Side-chain changes in a minibinder against an Asgard methyltransferase-like protein 5

The target was methyltransferase-like protein 5 from the Asgard group: MRLRDLEIALQSIERMDERDISLEQYPTPPDIAASVLYAAQMEHNDIADKTVCDLGCGNGIFAIGAALLGAKRVIGIDMQSKALKVSQRNSIALGTEDTTDWVLGDVSSFEVRGPFDTVVTNPPFGVKKRGADLRFLRKAVEIARTTYSMHLAGDKNRAFLRNAIEDLGGEVAQVETFEFPIDRIYEFHKKPRHLIGVDLYRIRNEERE

The starting design was a 79-residue minibinder: DELEKLLEIIKERIEKGGIPSEEELKELAKKYGVDFETLKKEAKEVIKEVKEENPDLDEFLKLNEEIMKKYPFLKVGFR

Co-folded model of the target and the binder:
Amino acid sequence: MRLRDLEIALQSIERMDERDISLEQYPTPPDIAASVLYAAQMEHNDIADKTVCDLGCGNGIFAIGAALLGAKRVIGIDMQSKALKVSQRNSIALGTEDTTDWVLGDVSSFEVRGPFDTVVTNPPFGVKKRGADLRFLRKAVEIARTTYSMHLAGDKNRAFLRNAIEDLGGEVAQVETFEFPIDRIYEFHKKPRHLIGVDLYRIRNEERE
Amino acid sequence: DELEKLLEIIKERIEKGGIPSEEELKELAKKYGVDFETLKKEAKEVIKEVKEENPDLDEFLKLNEEIMKKYPFLKVGFR
């Protein structure tokens, strides 16, 4: 599958209703989700024939994209039943329902014996709820050999997250920055067109196993 | 009232996919100093009420049970 084919497929994914988007959630744009998953597979072989978990899966875009790239099994978890209903519909529409399973739960209460190969997550950015993204990161490093996690850019946040990841026993192998267009994703924002910087962390924890 | 506080905690966790086991209820009853049989009865009613109010939630609570049978290495705990 080419990157362009993955982008086209993910653009068909149904968006969450704006009324169901919680504060500080920034749904992953389809082109960014495709780029992340494609690079994860082509540069690092982290998707095909792997067990993948999407923590805070929302509309399922990362989980479904991983399934389209040939993941062996994908588990998406979200605390919102409405999000999981959207994920379920999207998975059926894209023909990935045999590879994807959807779990209702709080990330903190999700336990896994033996690691996933890969976690992919775009957690809430945690501006109002201190440490919300750290909660997701802790779980991801706990349950996966490799984690792809998205966080707000910024020098203070990068320093904080690098230290936190190291304290969790993870290794920051790569950081890559993307720009998310806010006004196209969150219609409740009244500001002029605006981009935010979002960092993608590739985190290794090979001692899991 | 300790019972009422505990039932609110249970309700919130159920809404996030955490159905308590009988063992977890015994531990909570001991921790909060409430009667286990009373808590068990009242928690059962809270679970029923939450499911009736939230059909999509009820659907995914049932699917969680199936998924944990399919993948015994997974657990969504009561926390």

All structures and effects described here came from computational prediction, and none was measured. The site on the target comprised strand residues, including Ile75, Asp101, Val103, Leu104 and Phe110, along with nearby loops and a helix bearing Ser81, Leu84, Lys85 and Gln88. The binder met it mainly through its fourth helix and the loop and strand that follow. Each variant was made from the current lead, initially the starting design, and compared with it.

Variant 1, E59K+F60I+Y71G, was predicted to bind much worse. In the lead, binder Glu59 formed a salt bridge with target Lys85, binder Phe60 rested against the target helix and Leu104, and binder Tyr71 lay over target Arg73, Ile75 and Asp101. The variant could not be placed reliably. Removing two aromatic rings was a plausible cause, although the three changes could not be separated.

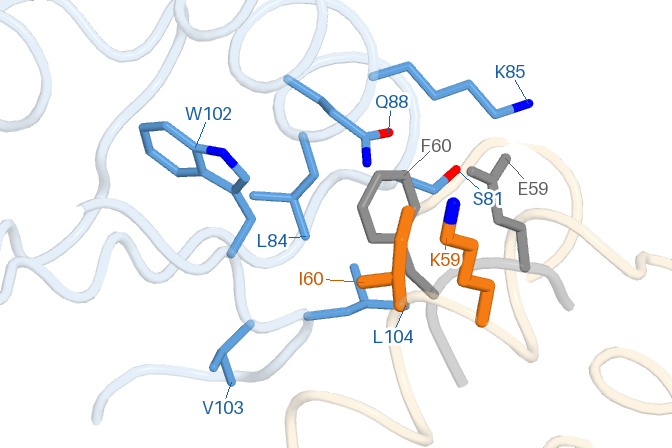
F60I and E59K are shown near target Leu84, Lys85, Gln88 and Leu104, with old side chains in gray, new ones in orange and target residues in blue. Here and below, any dashes link polar atoms that lie close in one sampled model; a bond that most other predictions lack is treated as absent in the text.

Predicted affinity decreased sharply for variant 2, N64Y+V76I+G77Q. Binder Asn64, in the fourth helix, had hydrogen-bonded to the backbone of target Leu104. On the binder strand Val76 had only grazed the surface, while the adjoining Gly77 shared a backbone hydrogen bond with target Ser109. No dependable binding mode emerged, perhaps because these close approaches left no room for larger side chains.

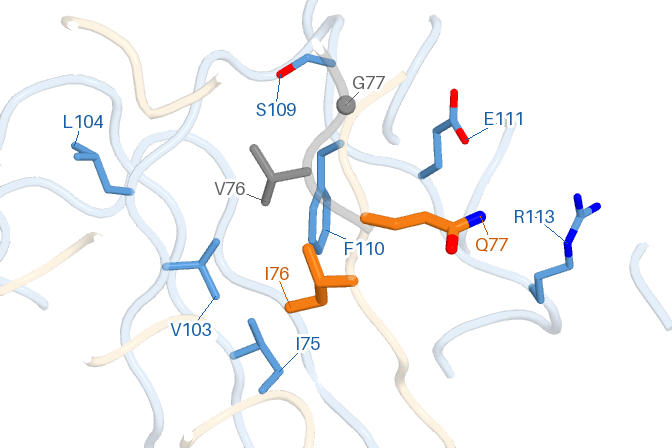
V76I and G77Q are shown near target Val103, Ser109 and Phe110, with the variant superimposed on the lead's pose.

For variant 3, I67M+K70T+Y71E, the predicted effect was negative. Binder Met67 preserved the packing of isoleucine against target Asp101 and Val103, but threonine at position 70 gave up a salt bridge to that aspartate. Binder Glu71 paired with target Arg73 while bringing a negative charge close to target Asp101, a probable penalty. Binder Phe73 and Leu74 also lost some packing.

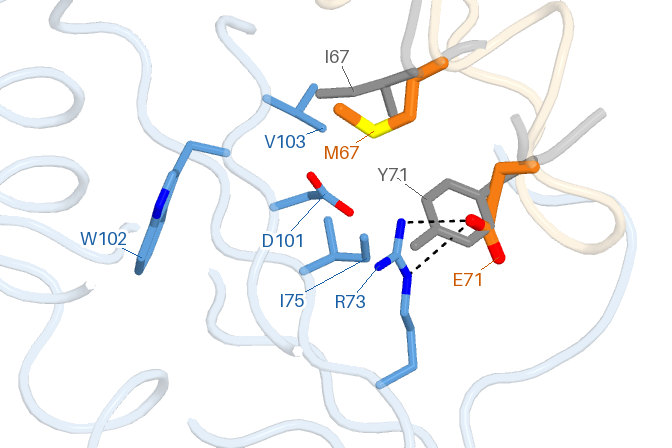
Y71E and I67M are shown with target Arg73, Ile75, Asp101 and Val103.

Variant 4, G17Q+F60Y+F73R, was predicted to bind more weakly. Binder loop position 17 remained peripheral. Binder Tyr60 hydrogen-bonded to target Gln88 but no longer packed against target Ser81, and the neighbouring salt bridge to target Lys85 disappeared. Binder Arg73 added hydrogen bonds to the target backbone from Arg113 to Pro115, so extra polar contacts did not ensure an improvement.

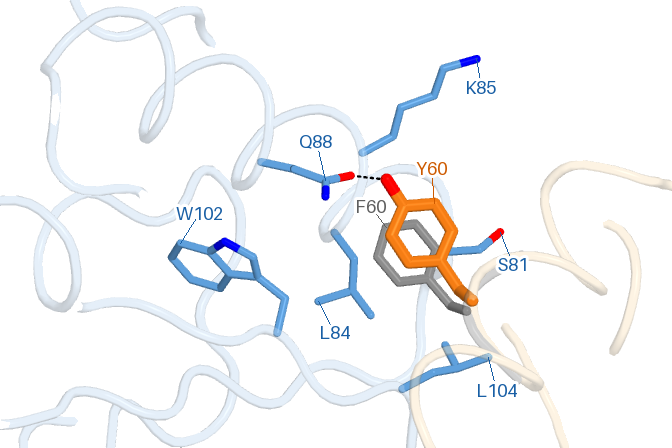
F60Y is shown with target Ser81, Leu84, Lys85, Gln88 and Leu104.

Variant 5, E15D+I67G+L74I, had a strongly negative predicted effect. Binder Glu15 had only brushed target Met79, whereas binder Ile67 had covered target Asp101 and Val103, and binder Leu74 had sat among target Ile75, Phe110, Val112 and Phe116. The new complex was too uncertain to interpret. Glycine both removes packing surface and tends to destabilize helices, which may have contributed.

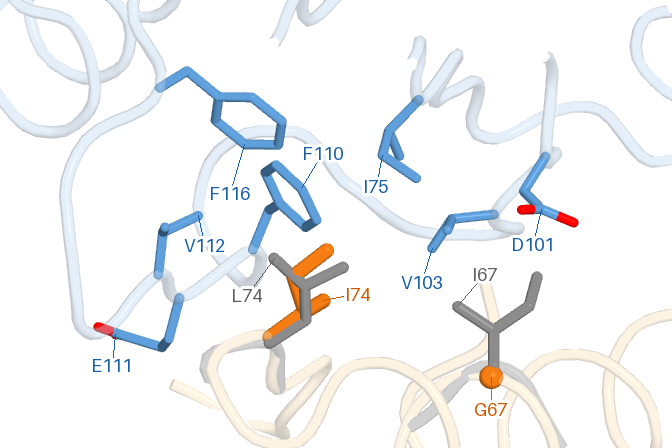
L74I and I67G are shown with target Ile75, Val103, Phe110 and Phe116.

Variant 6, D56E+L57I+F73W, was predicted to bind better and became the current lead. In the binder's fourth helix, the longer Glu56 reached target Ser81, Lys82 and Lys85, while Ile57 touched target Leu104 more lightly than leucine had. In the binder loop, Trp73 kept the backbone hydrogen bond to target Arg113, but its ring lay against target Val112 and Phe116, taking over those contacts from binder Leu74. The broad indole may have suited this hydrophobic patch, although its contribution was not isolated.

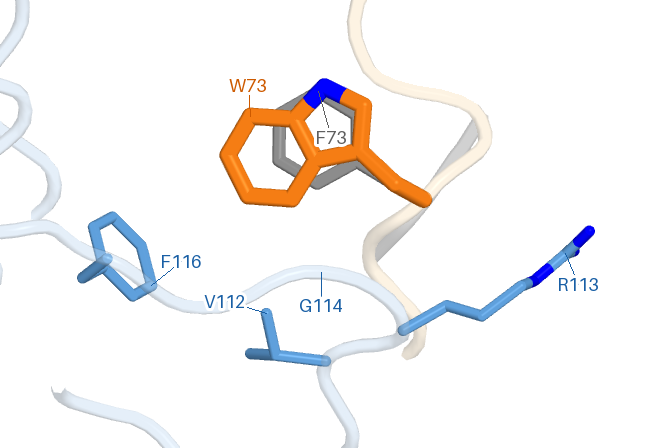
F73W is shown with target Val112, Arg113 and Phe116.

With variant 7, K16L+F60Y+W73Y, predicted affinity decreased greatly. Binder Leu16, in the first helix, still touched target Met79. Binder Tyr73 ceded target Val112 and Phe116 to binder Leu74, and binder Tyr60 lost the packing against target Gln88. As in variant 4, binder Glu59 lost its salt bridge, suggesting that a hydroxyl at position 60 disturbed the fit against the target helix.

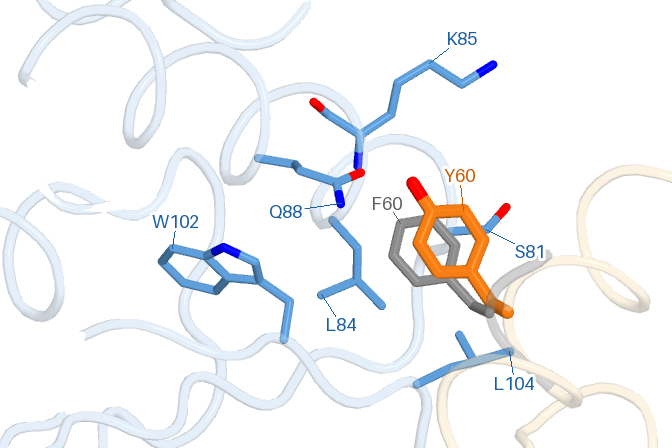
F60Y is shown among target Ser81, Leu84, Lys85, Gln88 and Leu104.

Predicted affinity increased with variant 8, L6V+I14V+E59R, and all three changes were carried into the current lead. Binder Arg59 exchanged the salt bridge with target Lys85 for a hydrogen bond to target Gln88. Positions 6 and 14, in the binder's first helix, made no lasting contact with the target before or after. The arginine was thus the most direct explanation, but the valines could have acted through the binder's fold.

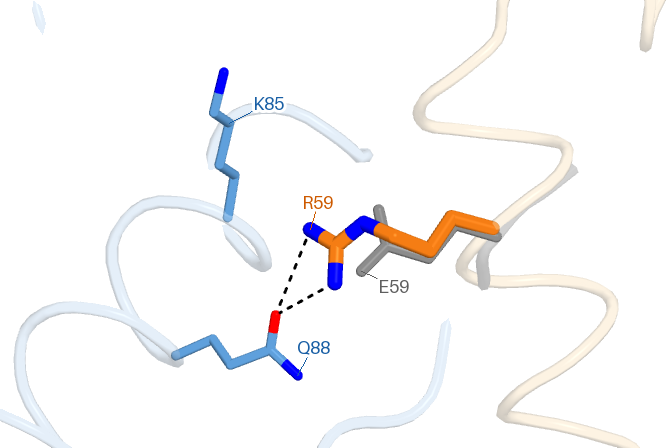
E59R is shown with target Lys85 and Gln88.

Variant 9, I19L+F60G+L74I, was predicted to bind far more weakly. Binder loop position 19 stayed out of the interface, and binder Ile74 retained the contacts with target Ile75 and Phe110. Glycine at position 60 abandoned the target helix and scarcely reached target Leu104, making loss of the phenyl ring the likeliest cause.

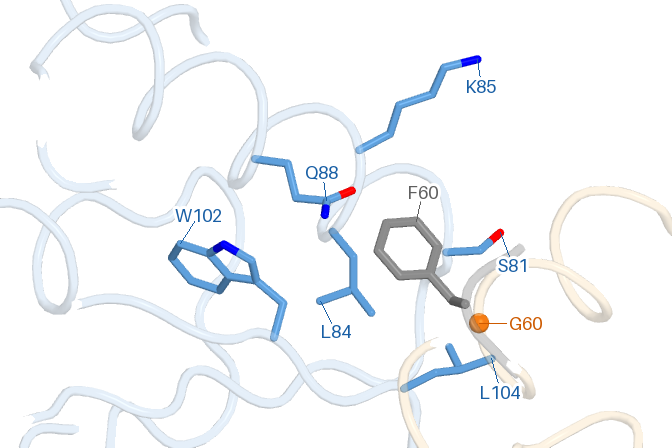
F60G is shown with target Ser81, Leu84, Lys85, Gln88 and Leu104.

The predicted effect of variant 10, E15V+N64S+W73E, was strongly negative. Binder Glu15 had been marginal, but binder Asn64 had bonded to the backbone of target Leu104, and binder Trp73 had covered target Val112 and Phe116. No reliable complex was obtained. Serine may have been too short for the hydrogen bond, and glutamate is a poor match for a nonpolar patch.

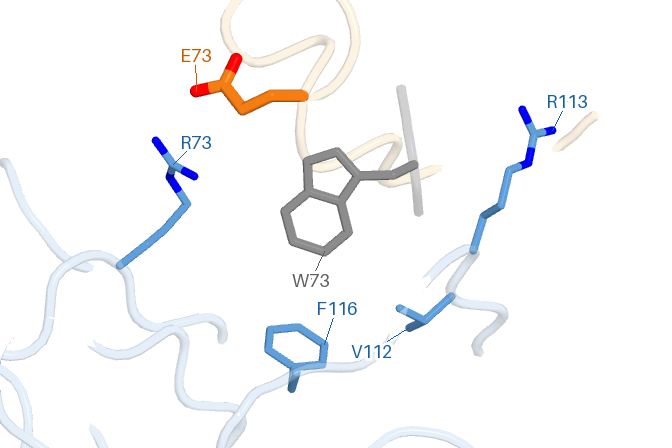
W73E is shown near target Val112, Arg113 and Phe116, with the variant superimposed on the lead's pose.

Variant 11, R59S+Y71R+W73F, was predicted to bind much worse. Binder Ser59 lost contact with target Gln88, while binder Phe73 kept the partners of the tryptophan. Binder Arg71 formed a salt bridge with target Asp101, but binder Lys70 lost its own, and the new charge lay near target Arg73. Together with variant 3, this suggested that either charge at position 71 meets a repelling neighbour, whereas neutral tyrosine could hydrogen-bond to both target residues.

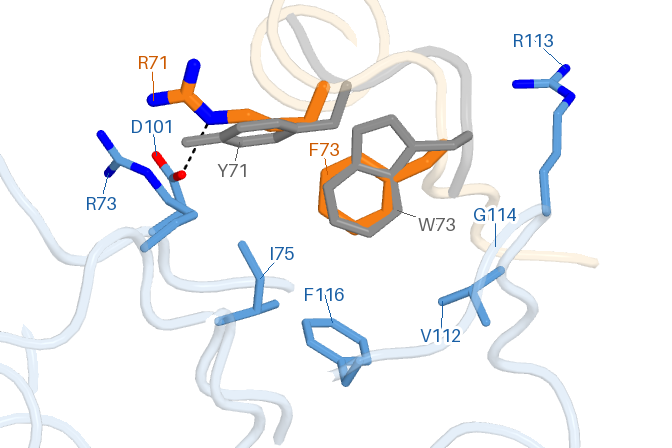
W73F and Y71R are shown with target Arg73, Asp101, Val112 and Phe116.

For variant 12, R59E+F60G+Y71H, predicted affinity decreased steeply. Binder Glu59 found no stable partner, and binder Gly60 again left the target helix uncovered. Binder His71 kept a hydrogen bond to target Asp101 but lost the bond to target Arg73 and the packing against target Ile75. The binder moved on the surface, consistent with the loss of aromatic anchoring.

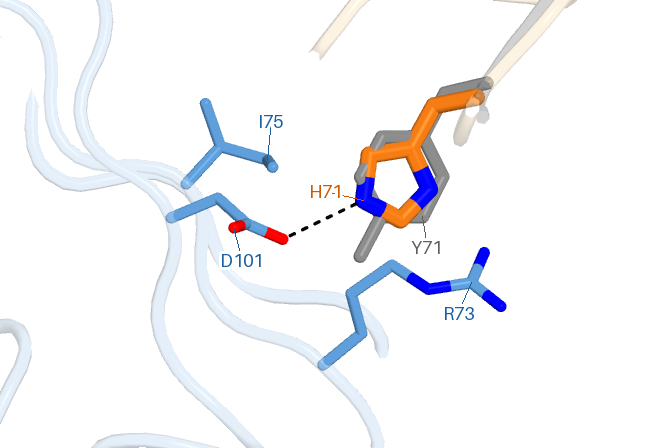
Y71H is shown with target Arg73, Ile75 and Asp101.

Variant 13, K16Q+E56Y+W73K, had a large negative predicted effect. Binder Gln16 lost the backbone hydrogen bonds to target Gly105 and Asp106. Binder Tyr56 lay along the target helix without the salt bridge that glutamate had made to target Lys85, and binder Lys73 no longer covered target Val112 and Phe116. Hydrogen bonds to target Gln88 and Ser109 also disappeared, and new packing elsewhere apparently did not compensate.

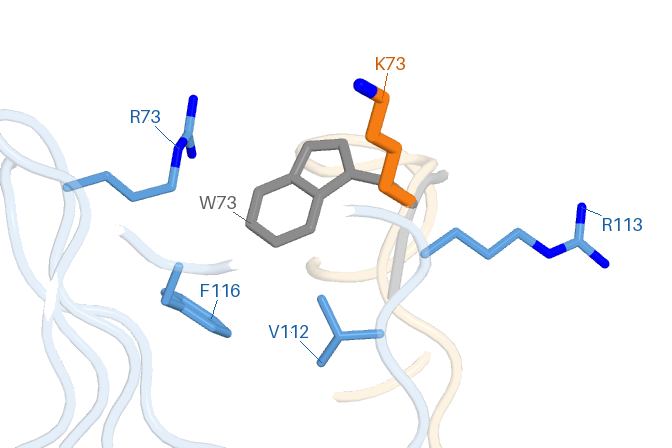
W73K is shown with target Arg73, Val112, Arg113 and Phe116.

Variant 14, I57L+I67P+F78N, was predicted to bind much more weakly. Binder Leu57 lost touch with target Leu104, binder Pro67 retained target Val103 but not Asp101, and binder position 78 remained peripheral. The binder shifted, and its Lys16 and Arg59 lost contacts. Proline lacks the amide hydrogen needed within a helix, so distortion of the fourth helix was a reasonable inference.

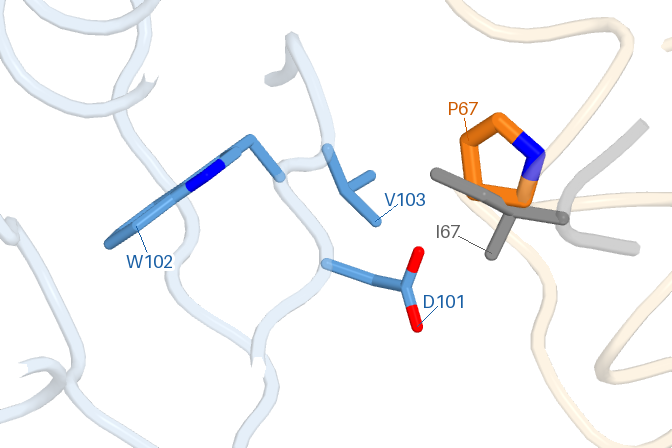
I67P is shown with target Asp101, Trp102 and Val103.

Variant 15, K16A+R59K+K70R, left predicted affinity essentially unchanged, and the current lead was retained. Binder Ala16 still touched target Met79 and kept the backbone bond to target Gly105, though not to Asp106. Binder Lys59 preserved the hydrogen bond to target Gln88, and binder Arg70 the salt bridge to target Asp101. The two basic side chains appeared interchangeable at these positions.

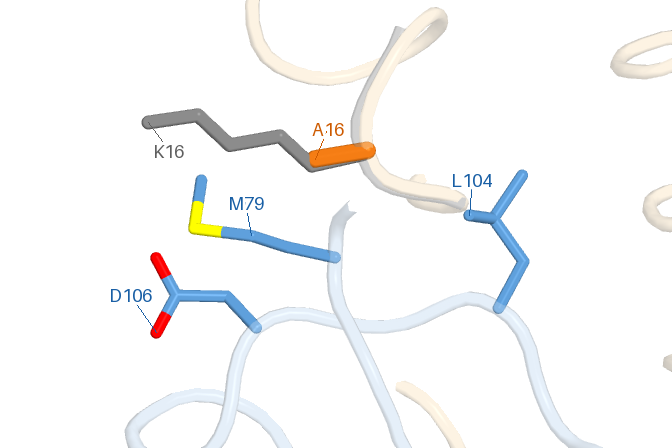
K16A is shown with target Met79, Leu104 and Asp106.

The best design was variant 8, which carried L6V+I14V+D56E+L57I+E59R+F73W and was predicted to bind far more tightly than the starting design, through a confidently modelled interface. Its sequence was: DELEKVLEIIKERVEKGGIPSEEELKELAKKYGVDFETLKKEAKEVIKEVKEENPEIDRFLKLNEEIMKKYPWLKVGFR

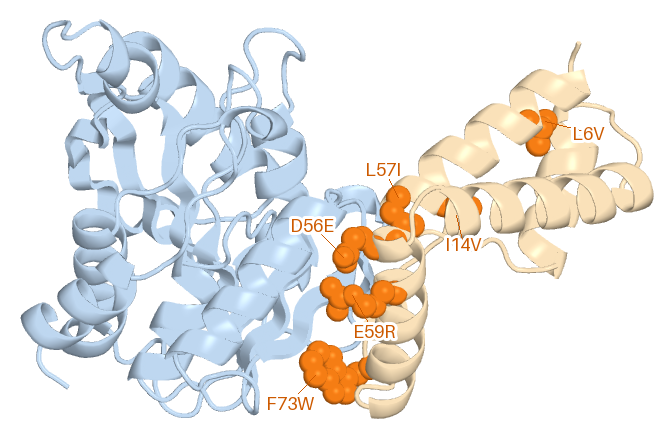
The final complex is shown with the target in pale blue, the binder in pale orange and the side chains that differ from the start as orange spheres.

Because changes were always made in groups, preferences at single positions remain inferences. The predictions favored three aromatic anchors on the binder: Phe60 against the target helix and Leu104, Tyr71 between target Arg73 and Asp101, and a large hydrophobic ring at position 73, tryptophan in the best design, over target Val112 and Phe116. Between them, they favored binder Asn64 for bonding to the target backbone, with aliphatic side chains at position 67 against target Val103 and at position 74 against target Ile75 and Phe110. At the edges, the favored pattern was glutamate at 56 for target Lys85, and arginine or lysine at 59 and 70 for target Gln88 and Asp101, respectively. Backbone hydrogen bonds from binder positions 16, 73, 75 and 77 completed the interface. The predictions disfavored designs with a smaller or hydroxylated side chain at 60, a replacement for Asn64, glycine or proline in the fourth helix, a charge at 71 or 73, or added bulk at 76 and 77.